Engineer: The target is a CarD-like/TRCF RNAP-interacting domain-containing protein from Verrucomicrobiota.

Target sequence: MVDWQIKTMADRCQSRGSLFNPGDRVACLIYQDKEASELRRLDLLEDAVADYTLPGELLGRWVRLVGEPDAEAGSAADGLQSAEELFLSLYEAETEAAALTEKQALQHLLALLLERKRVLRPLPPRQVEGTQTYLHVKSKRSFAVPVIEISAPLMARIEDSIGDLIH

Starting minibinder sequence: NPYGLTKAEWLRVDFRAFYYFELVRAAARKGDEERVLELIIEFLKSLSENDLSDFDDVFLALGGLEDFMFGQ

Backbone model:
């Protein structure tokens, strides 16, 4: 039995004990604990990783740049606004048949993101295929969002194209 | 932008996370505990050391789904 023990980022390097400060690069590590068979999180200053011995198998690693509180809030808000603008734009233009599947996948993924961030709200009942209607909370407009299975190759194409889709 | 983050960097990582979140939710709905763990590990292995993001909300949501569906 594998227990889920993943928490939010620590406020200090878990090997050195020093607080994280703006400008620090923090390596966030997920590993499977050898003895407890649990998924655990470890947050270290990036330059402390080489000297640390994980008590288990490393499963994932990413880096977080610690920012000033106002700057981080601004960056997150800009990203959310860009996602909302992209979503709305997908309903303004006609789509060539060759790009229809990518458009539908974007509509689906953006709707999931915007739902999590409470920009959109799915109207009941929840659909597992076909079309899910979402309410755009601010404008009260409804949008029909495709519910499709996104293949790994399609997902890779979307990830590669995101920079061209966001201004 | 003092952190060098682009709008695309914020969205790309979020899209990947929500792609895996939907796969995990579908597996959890079927009660397939082994597949749930497999998908979480696959997502974690898809990350790179240069991904600048805060996955805390996604990981908490994934943990909540696993605990709810399979017990703690």
């Amino acid at each position: 039995m594998v227990d889920w023990q993943i928490k939010t980022m620590a406020d200090r390097c878990q090997s050195r004990g020093s607080l994280f400060n703006p400008g620090d690069r923090v390596a966030c590590l997920i590993y499977q604990d050898k003895e407890a068979s649990e998924l655990r999180r470890l947050d270290l200053l990036e330059d402390a990783v080489a000297d640390y011995t994980l008590p288990g198998e490393l499963l994932g690693r990413w880096v977080r740049l610690v920012g000033e509180p106002d700057a981080e809030a601004g960056s997150a808000a800009d990203g959310l606004q860009s996602a909302e603008e992209l979503f709305l734009s997908l309903y303004e233009a006609e789509t060539e048949a060759a790009a229809l599947t990518e458009k539908q996948a974007l509509q689906h993924l953006l709707a999931l993101l915007l739902e999590r961030k409470r920009v959109l709200r799915p109207l009941p009942p929840r659909q597992v295929e076909g079309t899910q209607t979402y309410l755009h909370v601010k404008s009260k407009r409804s949008f029909a969002v495709p519910v499709i299975e996104i293949s790994a190759p399609l997902m890779a194409r979307i990830e590669d194209s995101i920079g061209d889709l966001i201004h | 932008n003092p952190y060098g983050l682009t709008k695309a960097e914020w969205l790309r990582v979020d899209f990947r996370a929500f792609y895996y979140f939907e796969l995990v939710r579908a597996a959890a709905r079927k009660g397939d505990e082994e597949r749930v763990l497999e998908l979480i590990i696959e997502f974690l292995k898809s990350l790179s050391e240069n991904d600048l993001s805060d996955f805390d909300d996604v990981f908490l949501a994934l943990g909540g789904l696993e605990d709810f569906m399979f017990g703690q």

Analyst: All structures and binding changes here are computed predictions, not measurements.

Engineer: What does p.Leu11Asp do in the binder's first helix?

Analyst: Leu11 rests against the target's Ala83, Ile162 and Ile166. The mutation is predicted to be deleterious, so the starting design remains the parent. The variant has no reliable pose, but a carboxylate is probably costly to bury among these nonpolar side chains.

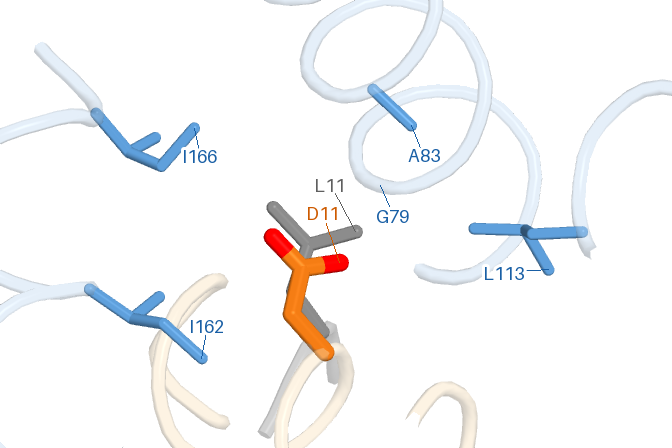
The p.Leu11Asp variant is overlaid on the parent's pose near target Ala83, Ile162 and Ile166, with the old side chain gray, the new one orange and target residues blue. In every panel, a dashed line is a polar contact in that particular model; the text follows the consensus of the predictions, so the two can differ.

Engineer: And p.Phe15Lys, one turn along?

Analyst: Phe15 sits among target Leu106, Leu109, Leu110, Ile158 and Ile162. The calculation disfavors lysine, and it is dropped. Its placement is uncertain, though this hydrophobic pocket likely offers a charge nothing to replace lost water.

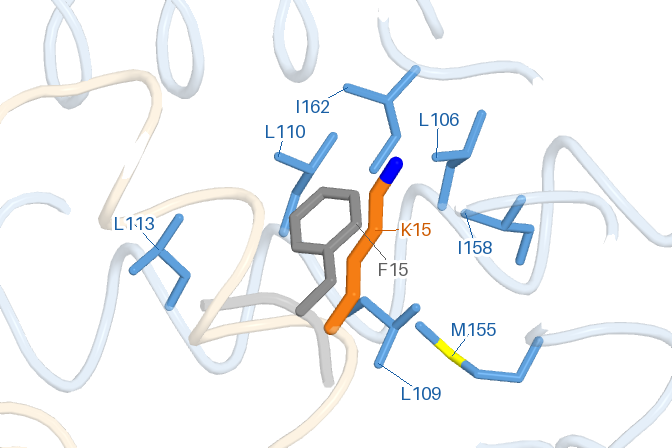
The p.Phe15Lys variant is laid onto the parent's pose, with target Leu106, Leu109, Leu110, Ile158 and Ile162.

Engineer: What about p.Leu60Ile with p.Glu66Asn?

Analyst: Leu60, in helix 3, contacts target Thr8, while Glu66, in helix 4, grazes target Val2 and Trp4. The pair is predicted to be neutral and is not kept. Ile60 meets target Arg116 instead, Asn66 stays marginal, and binder Asp57 loses its backbone hydrogen bond to that arginine. The changes may roughly cancel.

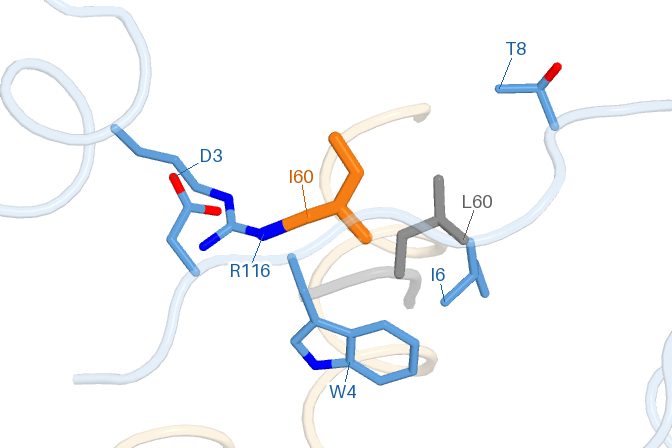
The p.Leu60Ile site is shown with target Trp4, Ile6, Thr8 and Arg116.

Engineer: How does p.Asp56Arg fare?

Analyst: Asp56, in helix 3, forms a salt bridge with target Arg41, touches target Thr8 and hydrogen-bonds to the backbone of neighboring Met9. Arginine is expected to reduce affinity, so the parent stands. No dependable pose emerges, but reversing the charge plausibly turns attraction to Arg41 into repulsion.

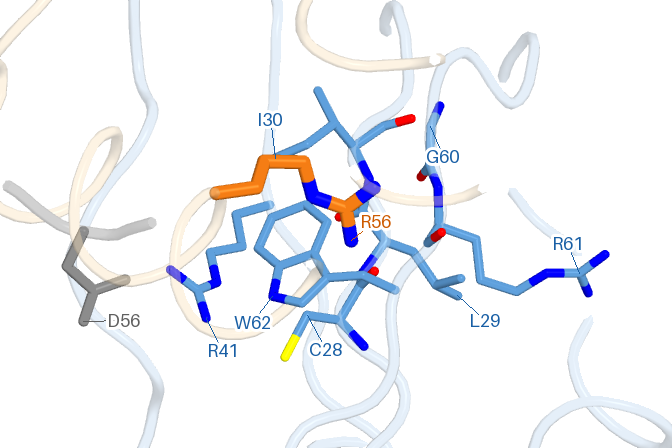
The p.Asp56Arg variant is superimposed on the parent's pose near target Ile30, Arg41 and Trp62.

Engineer: What happens with p.Ile40Glu in helix 2?

Analyst: Ile40 lies against target Trp4. The calculation favors this variant, which becomes the parent. Glu40 only brushes target Val2 and Leu39, but the binder shifts: its Lys45 pairs with target Glu57, and its Leu37 and Leu52 reach target Leu39 and Gly60, respectively. Some contacts go, including binder Phe55 against target Trp62. The benefit may come from repositioning more than from glutamate's own contacts.

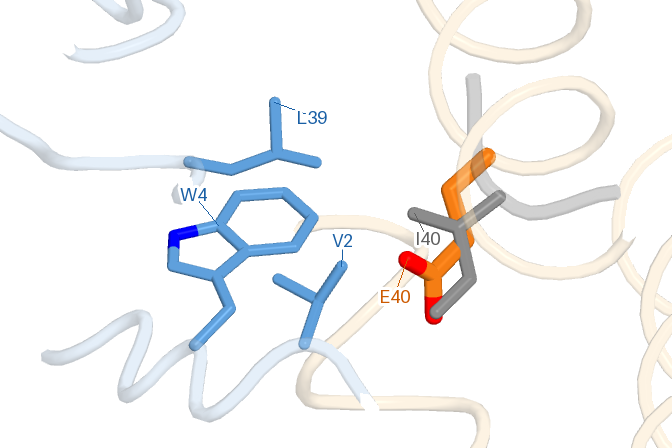
The p.Ile40Glu site appears beside target Val2, Trp4 and Leu39.

Engineer: And p.Leu62Tyr in helix 3?

Analyst: Leu62 has no consistent target contact in this parent. Tyrosine is predicted to be deleterious and is set aside. The variant cannot be placed with confidence, so contacts do not explain the result.

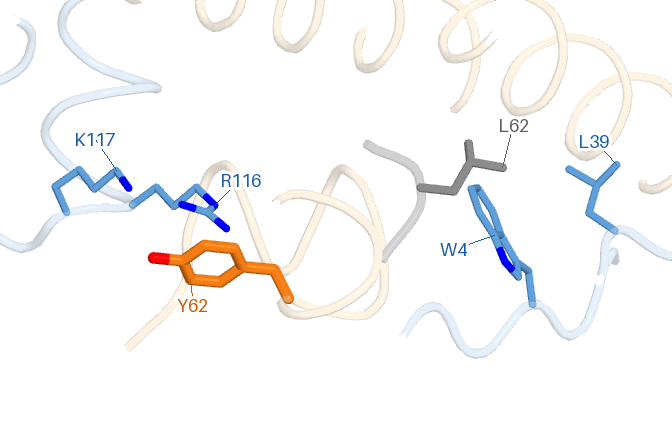
The p.Leu62Tyr variant is overlaid on the parent's pose near target Trp4, Leu39, Arg116 and Lys117.

Engineer: What about combining p.Phe15Val and p.Asp54Phe?

Analyst: Phe15 still occupies its hydrophobic pocket, while Asp54, in helix 3, has no stable partner. Together the mutations are expected to enhance affinity, and both carry forward. Val15 contacts target Leu109, Met155 and Ile162, and Phe54 skims target Ser75. Unlike lysine, valine keeps the pocket nonpolar, which may be why it is accommodated, but neither mutation can be credited alone.

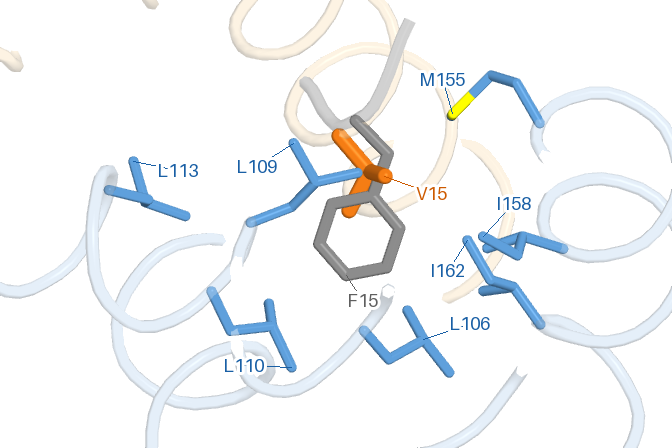
The p.Phe15Val site is drawn among target Leu106, Leu109, Leu110, Met155 and Ile162.

Engineer: How do p.Lys7His and p.Leu44Tyr do together?

Analyst: Lys7, in helix 1, lightly touches target Ser82, and Leu44, in helix 2, rests on target Ile30. This variant is strongly disfavored by the calculation and is discarded. His7 hydrogen-bonds to Ser82, and Tyr44 reaches target Ile6, Ile30 and Leu39. However, the binder moves, and its Lys45 loses the salt bridge to target Glu57. The bulkier tyrosine might force that move, though the two mutations' effects cannot be separated. Extra local contacts need not improve the whole interface.

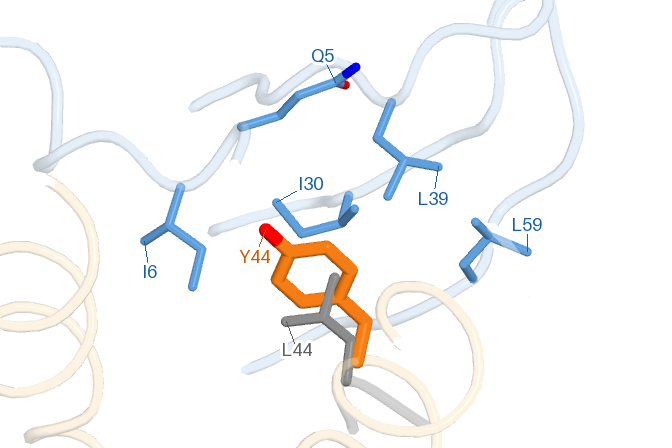
The p.Leu44Tyr site is shown with target Ile6, Ile30, Leu39 and Leu59.

Engineer: What does p.Arg16Thr change?

Analyst: Arg16, in helix 1, makes a salt bridge with target Glu159. Threonine is expected to reduce affinity, so arginine stays. Thr16 still touches Glu159 and hydrogen-bonds to it, but binder Arg12 loses its bond to that residue's backbone. A neutral hydroxyl is probably a poor substitute for the charge pair.

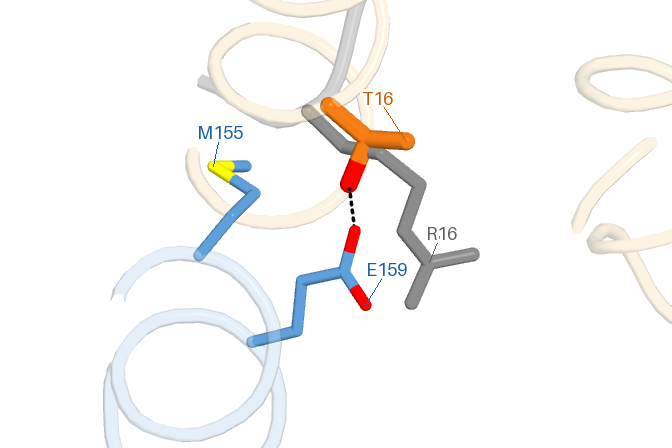
The p.Arg16Thr site appears with target Met155 and Glu159.

Engineer: And p.Trp10Met in the same helix?

Analyst: Trp10 makes only glancing contact with target Ser75 and Asp78. The mutation is predicted to be beneficial and joins the parent. Met10 has no persistent contact here, while binder Glu49 gains a salt bridge to target Arg61. Shedding a large, little-used ring may help, but the local contacts give no clear explanation.

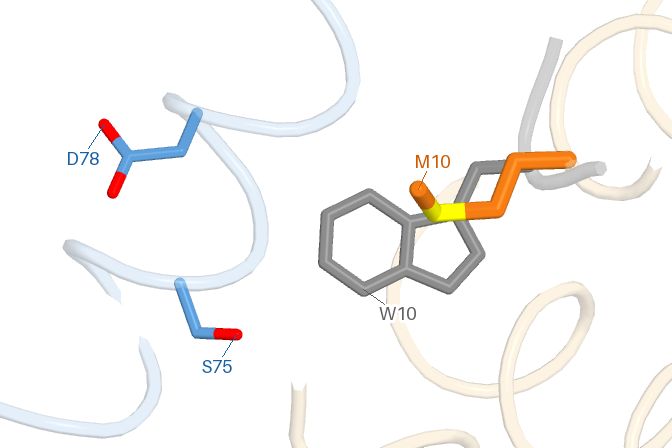
The p.Trp10Met site is drawn near target Ser75 and Asp78.

Engineer: What about p.Ala28Leu?

Analyst: Ala28, late in helix 1, just reaches target Val2. The calculation is indifferent to leucine, and the parent is unchanged. Leu28 finds no lasting partner, so its added bulk apparently goes unused.

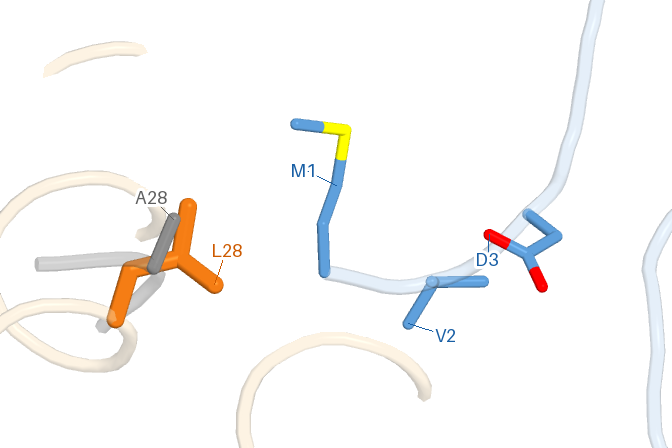
The p.Ala28Leu site is shown with target Met1, Val2 and Asp3.

Engineer: How does p.Phe18Met compare with the parent?

Analyst: Phe18, in helix 1, lies against target Leu112, Leu113 and Arg116. Methionine is favored by the calculation and retained. Met18 keeps both leucines and trades the arginine for target Leu109. Binder Glu22 also meets target His108, and binder Leu65 forms a backbone hydrogen bond with target Ile6, although the Glu49 salt bridge is lost. A flexible nonpolar chain may follow this leucine-rich surface better than a rigid ring.

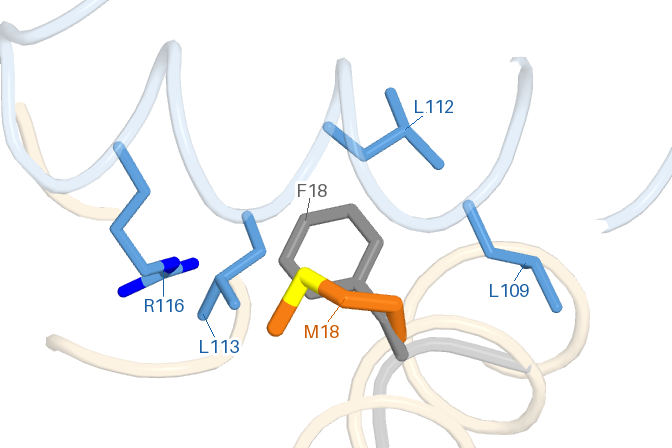
The p.Phe18Met site appears with target Leu109, Leu112, Leu113 and Arg116.

Engineer: And p.Asp14Leu, one turn earlier?

Analyst: Asp14 sits against target Leu113. Leucine is expected to enhance affinity, making this variant the parent. Leu14 keeps the same partner, while binder Tyr3 gains target Ala76 and binder Lys7 settles against target Ser82 and Ile166. The binder's Leu65 hydrogen bond drops out. The likely advantage is chemical matching, with a hydrocarbon replacing a charge against a nonpolar surface.

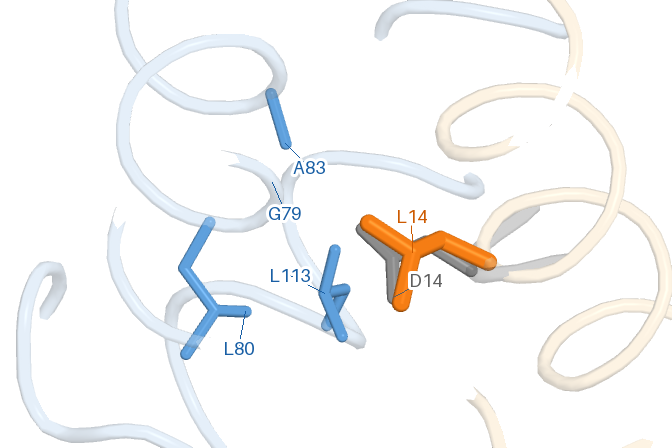
The p.Asp14Leu site is drawn with target Gly79, Leu80, Ala83 and Leu113.

Engineer: What happens with p.Asp67Pro in helix 4?

Analyst: Asp67 has no regular contact with the target at this stage. Proline is predicted to be neutral and is not adopted. Pro67 also lacks a partner, which may explain why so different a residue matters little.

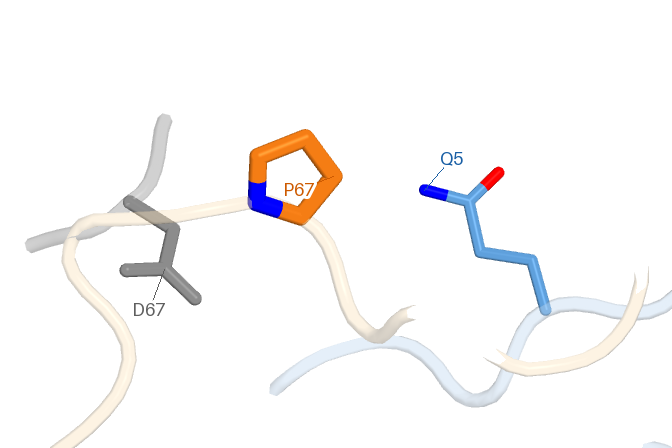
The p.Asp67Pro site is shown near target Gln5, with the parent laid onto the variant's pose.

Engineer: What about p.Phe21Arg, p.Leu37His and p.Glu40Ile together?

Analyst: Phe21, in helix 1, contacts target Trp4 and Arg116. In helix 2, Leu37 touches target Leu39, and Glu40 now touches target Trp4 and Leu39. The combination is predicted to be beneficial, and all three carry forward. His37 meets target Val2, Ile40 keeps glutamate's partners, and binder Glu33 gains contacts with target Met1 and Val2, including a hydrogen bond to the Met1 backbone. Arg21 sits near the like-charged target Arg116, a possible cost. A better fit at the target's N terminus may outweigh that, but no mutation is isolated, including the return to isoleucine.

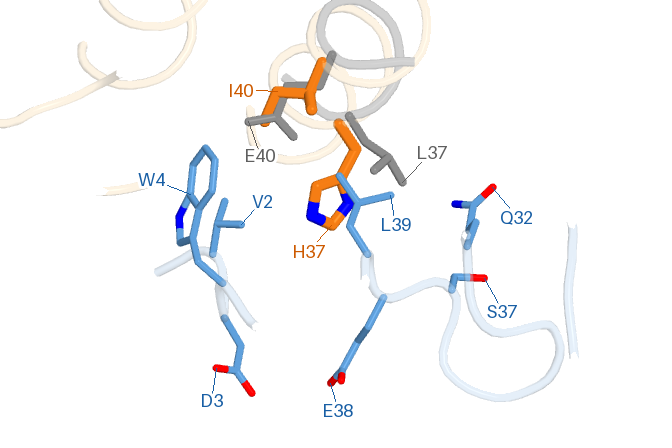
The p.Leu37His and p.Glu40Ile sites appear with target Val2, Trp4, Ser37 and Leu39.

Engineer: How does p.Arg16Lys fare?

Analyst: Arg16 still leans on target Glu159 and pairs with its charge. Affinity is expected to stay about the same, so arginine remains. Lys16 preserves the salt bridge. Alongside the threonine result, this suggests that positive charge is what matters here.

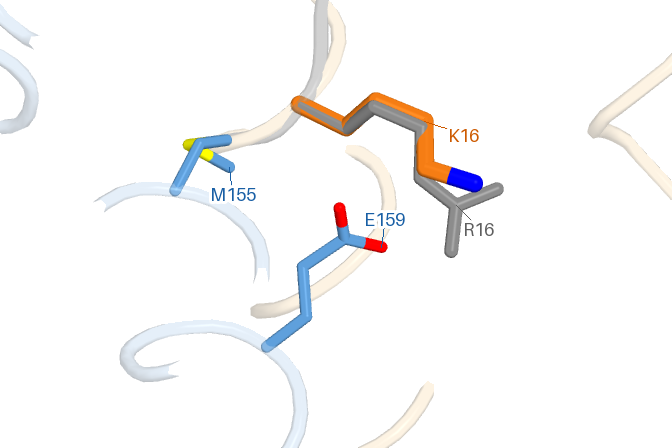
The p.Arg16Lys site is drawn beside target Met155 and Glu159.

Engineer: And p.Met69Phe in helix 4?

Analyst: Met69 rests on target Trp4. The calculation neither favors nor disfavors phenylalanine, and the parent stands. Phe69 only grazes that tryptophan, so the two rings apparently gain little from each other.

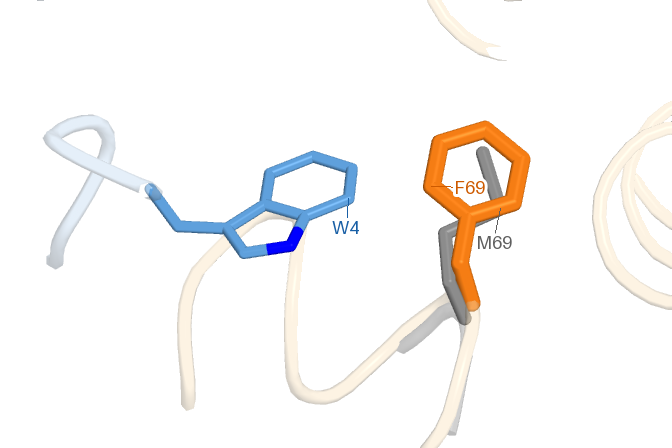
The p.Met69Phe site is shown with target Trp4.

Engineer: What do p.Tyr19His and p.Ile41Met do together?

Analyst: Tyr19, in helix 1, contacts target Leu109, Ile150 and Met155, while Ile41, in helix 2, contacts target Leu39 and Leu59. The variant is predicted to be neutral and is not kept. His19 retains tyrosine's partners, Met41 keeps only Leu59, and binder Val15 loses some pocket contacts. The smaller ring may cover much the same surface, but why the losses cost so little is unclear.

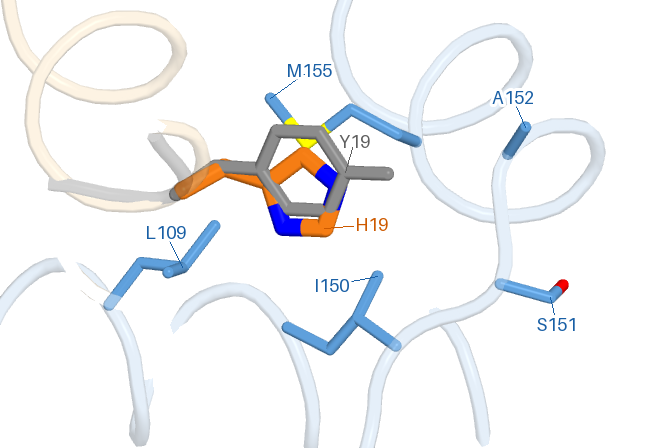
The p.Tyr19His site appears with target Leu109, Ile150 and Met155.

Engineer: Which design ranks best overall?

Analyst: It is the parent established by the triple mutation: NPYGLTKAEMLRVLVRAMYYRELVRAAARKGDEERVHELIIEFLKSLSENDLSFFDDVFLALGGLEDFMFGQ

The calculation strongly favors it over the start, and its interface is confidently predicted. It carries p.Trp10Met, p.Asp14Leu, p.Phe15Val, p.Phe18Met, p.Phe21Arg, p.Leu37His and p.Asp54Phe, with position 40 back at isoleucine.

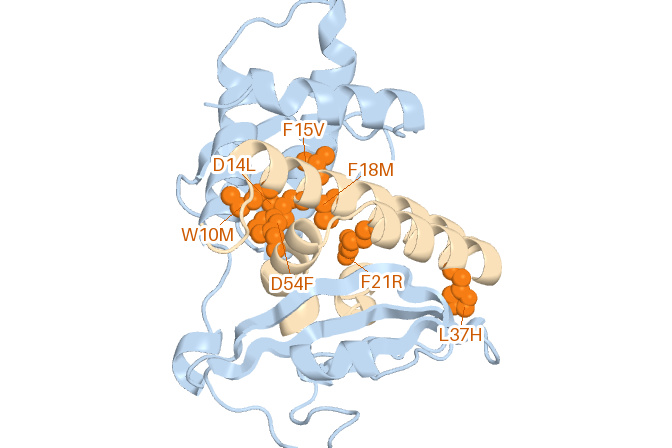
The whole final complex shows the target in pale blue, the binder in pale orange and side chains that differ from the start as orange spheres.

Engineer: What does this target want from a binder?

Analyst: The predictions favor a nonpolar face on helix 1. Binder Leu11, Leu14, Val15, Met18 and Tyr19 cover the target surface around Leu109, Leu112, Leu113, Met155 and Ile162. Fit seems to matter more than size, with methionine preferred to phenylalanine at position 18. Beside that face, position 16 does best with arginine or lysine opposite target Glu159.

On helix 2, the binder's nonpolar Ile40, Ile41 and Leu44 cover target Trp4, Ile30, Leu39 and Leu59, although position 40 also accommodates glutamate. Binder Lys45 and Glu49 complement target Glu57 and Arg61. Binder Asp56, paired with target Arg64 in the final model, is preferred to arginine, and helix 4 adds nonpolar packing around target Trp4.

The predictions argue against charge at binder positions 11, 14 and 15, losing the positive charge at 16, reversing the charge at 56, tyrosine at 62, and especially histidine at 7 combined with tyrosine at 44.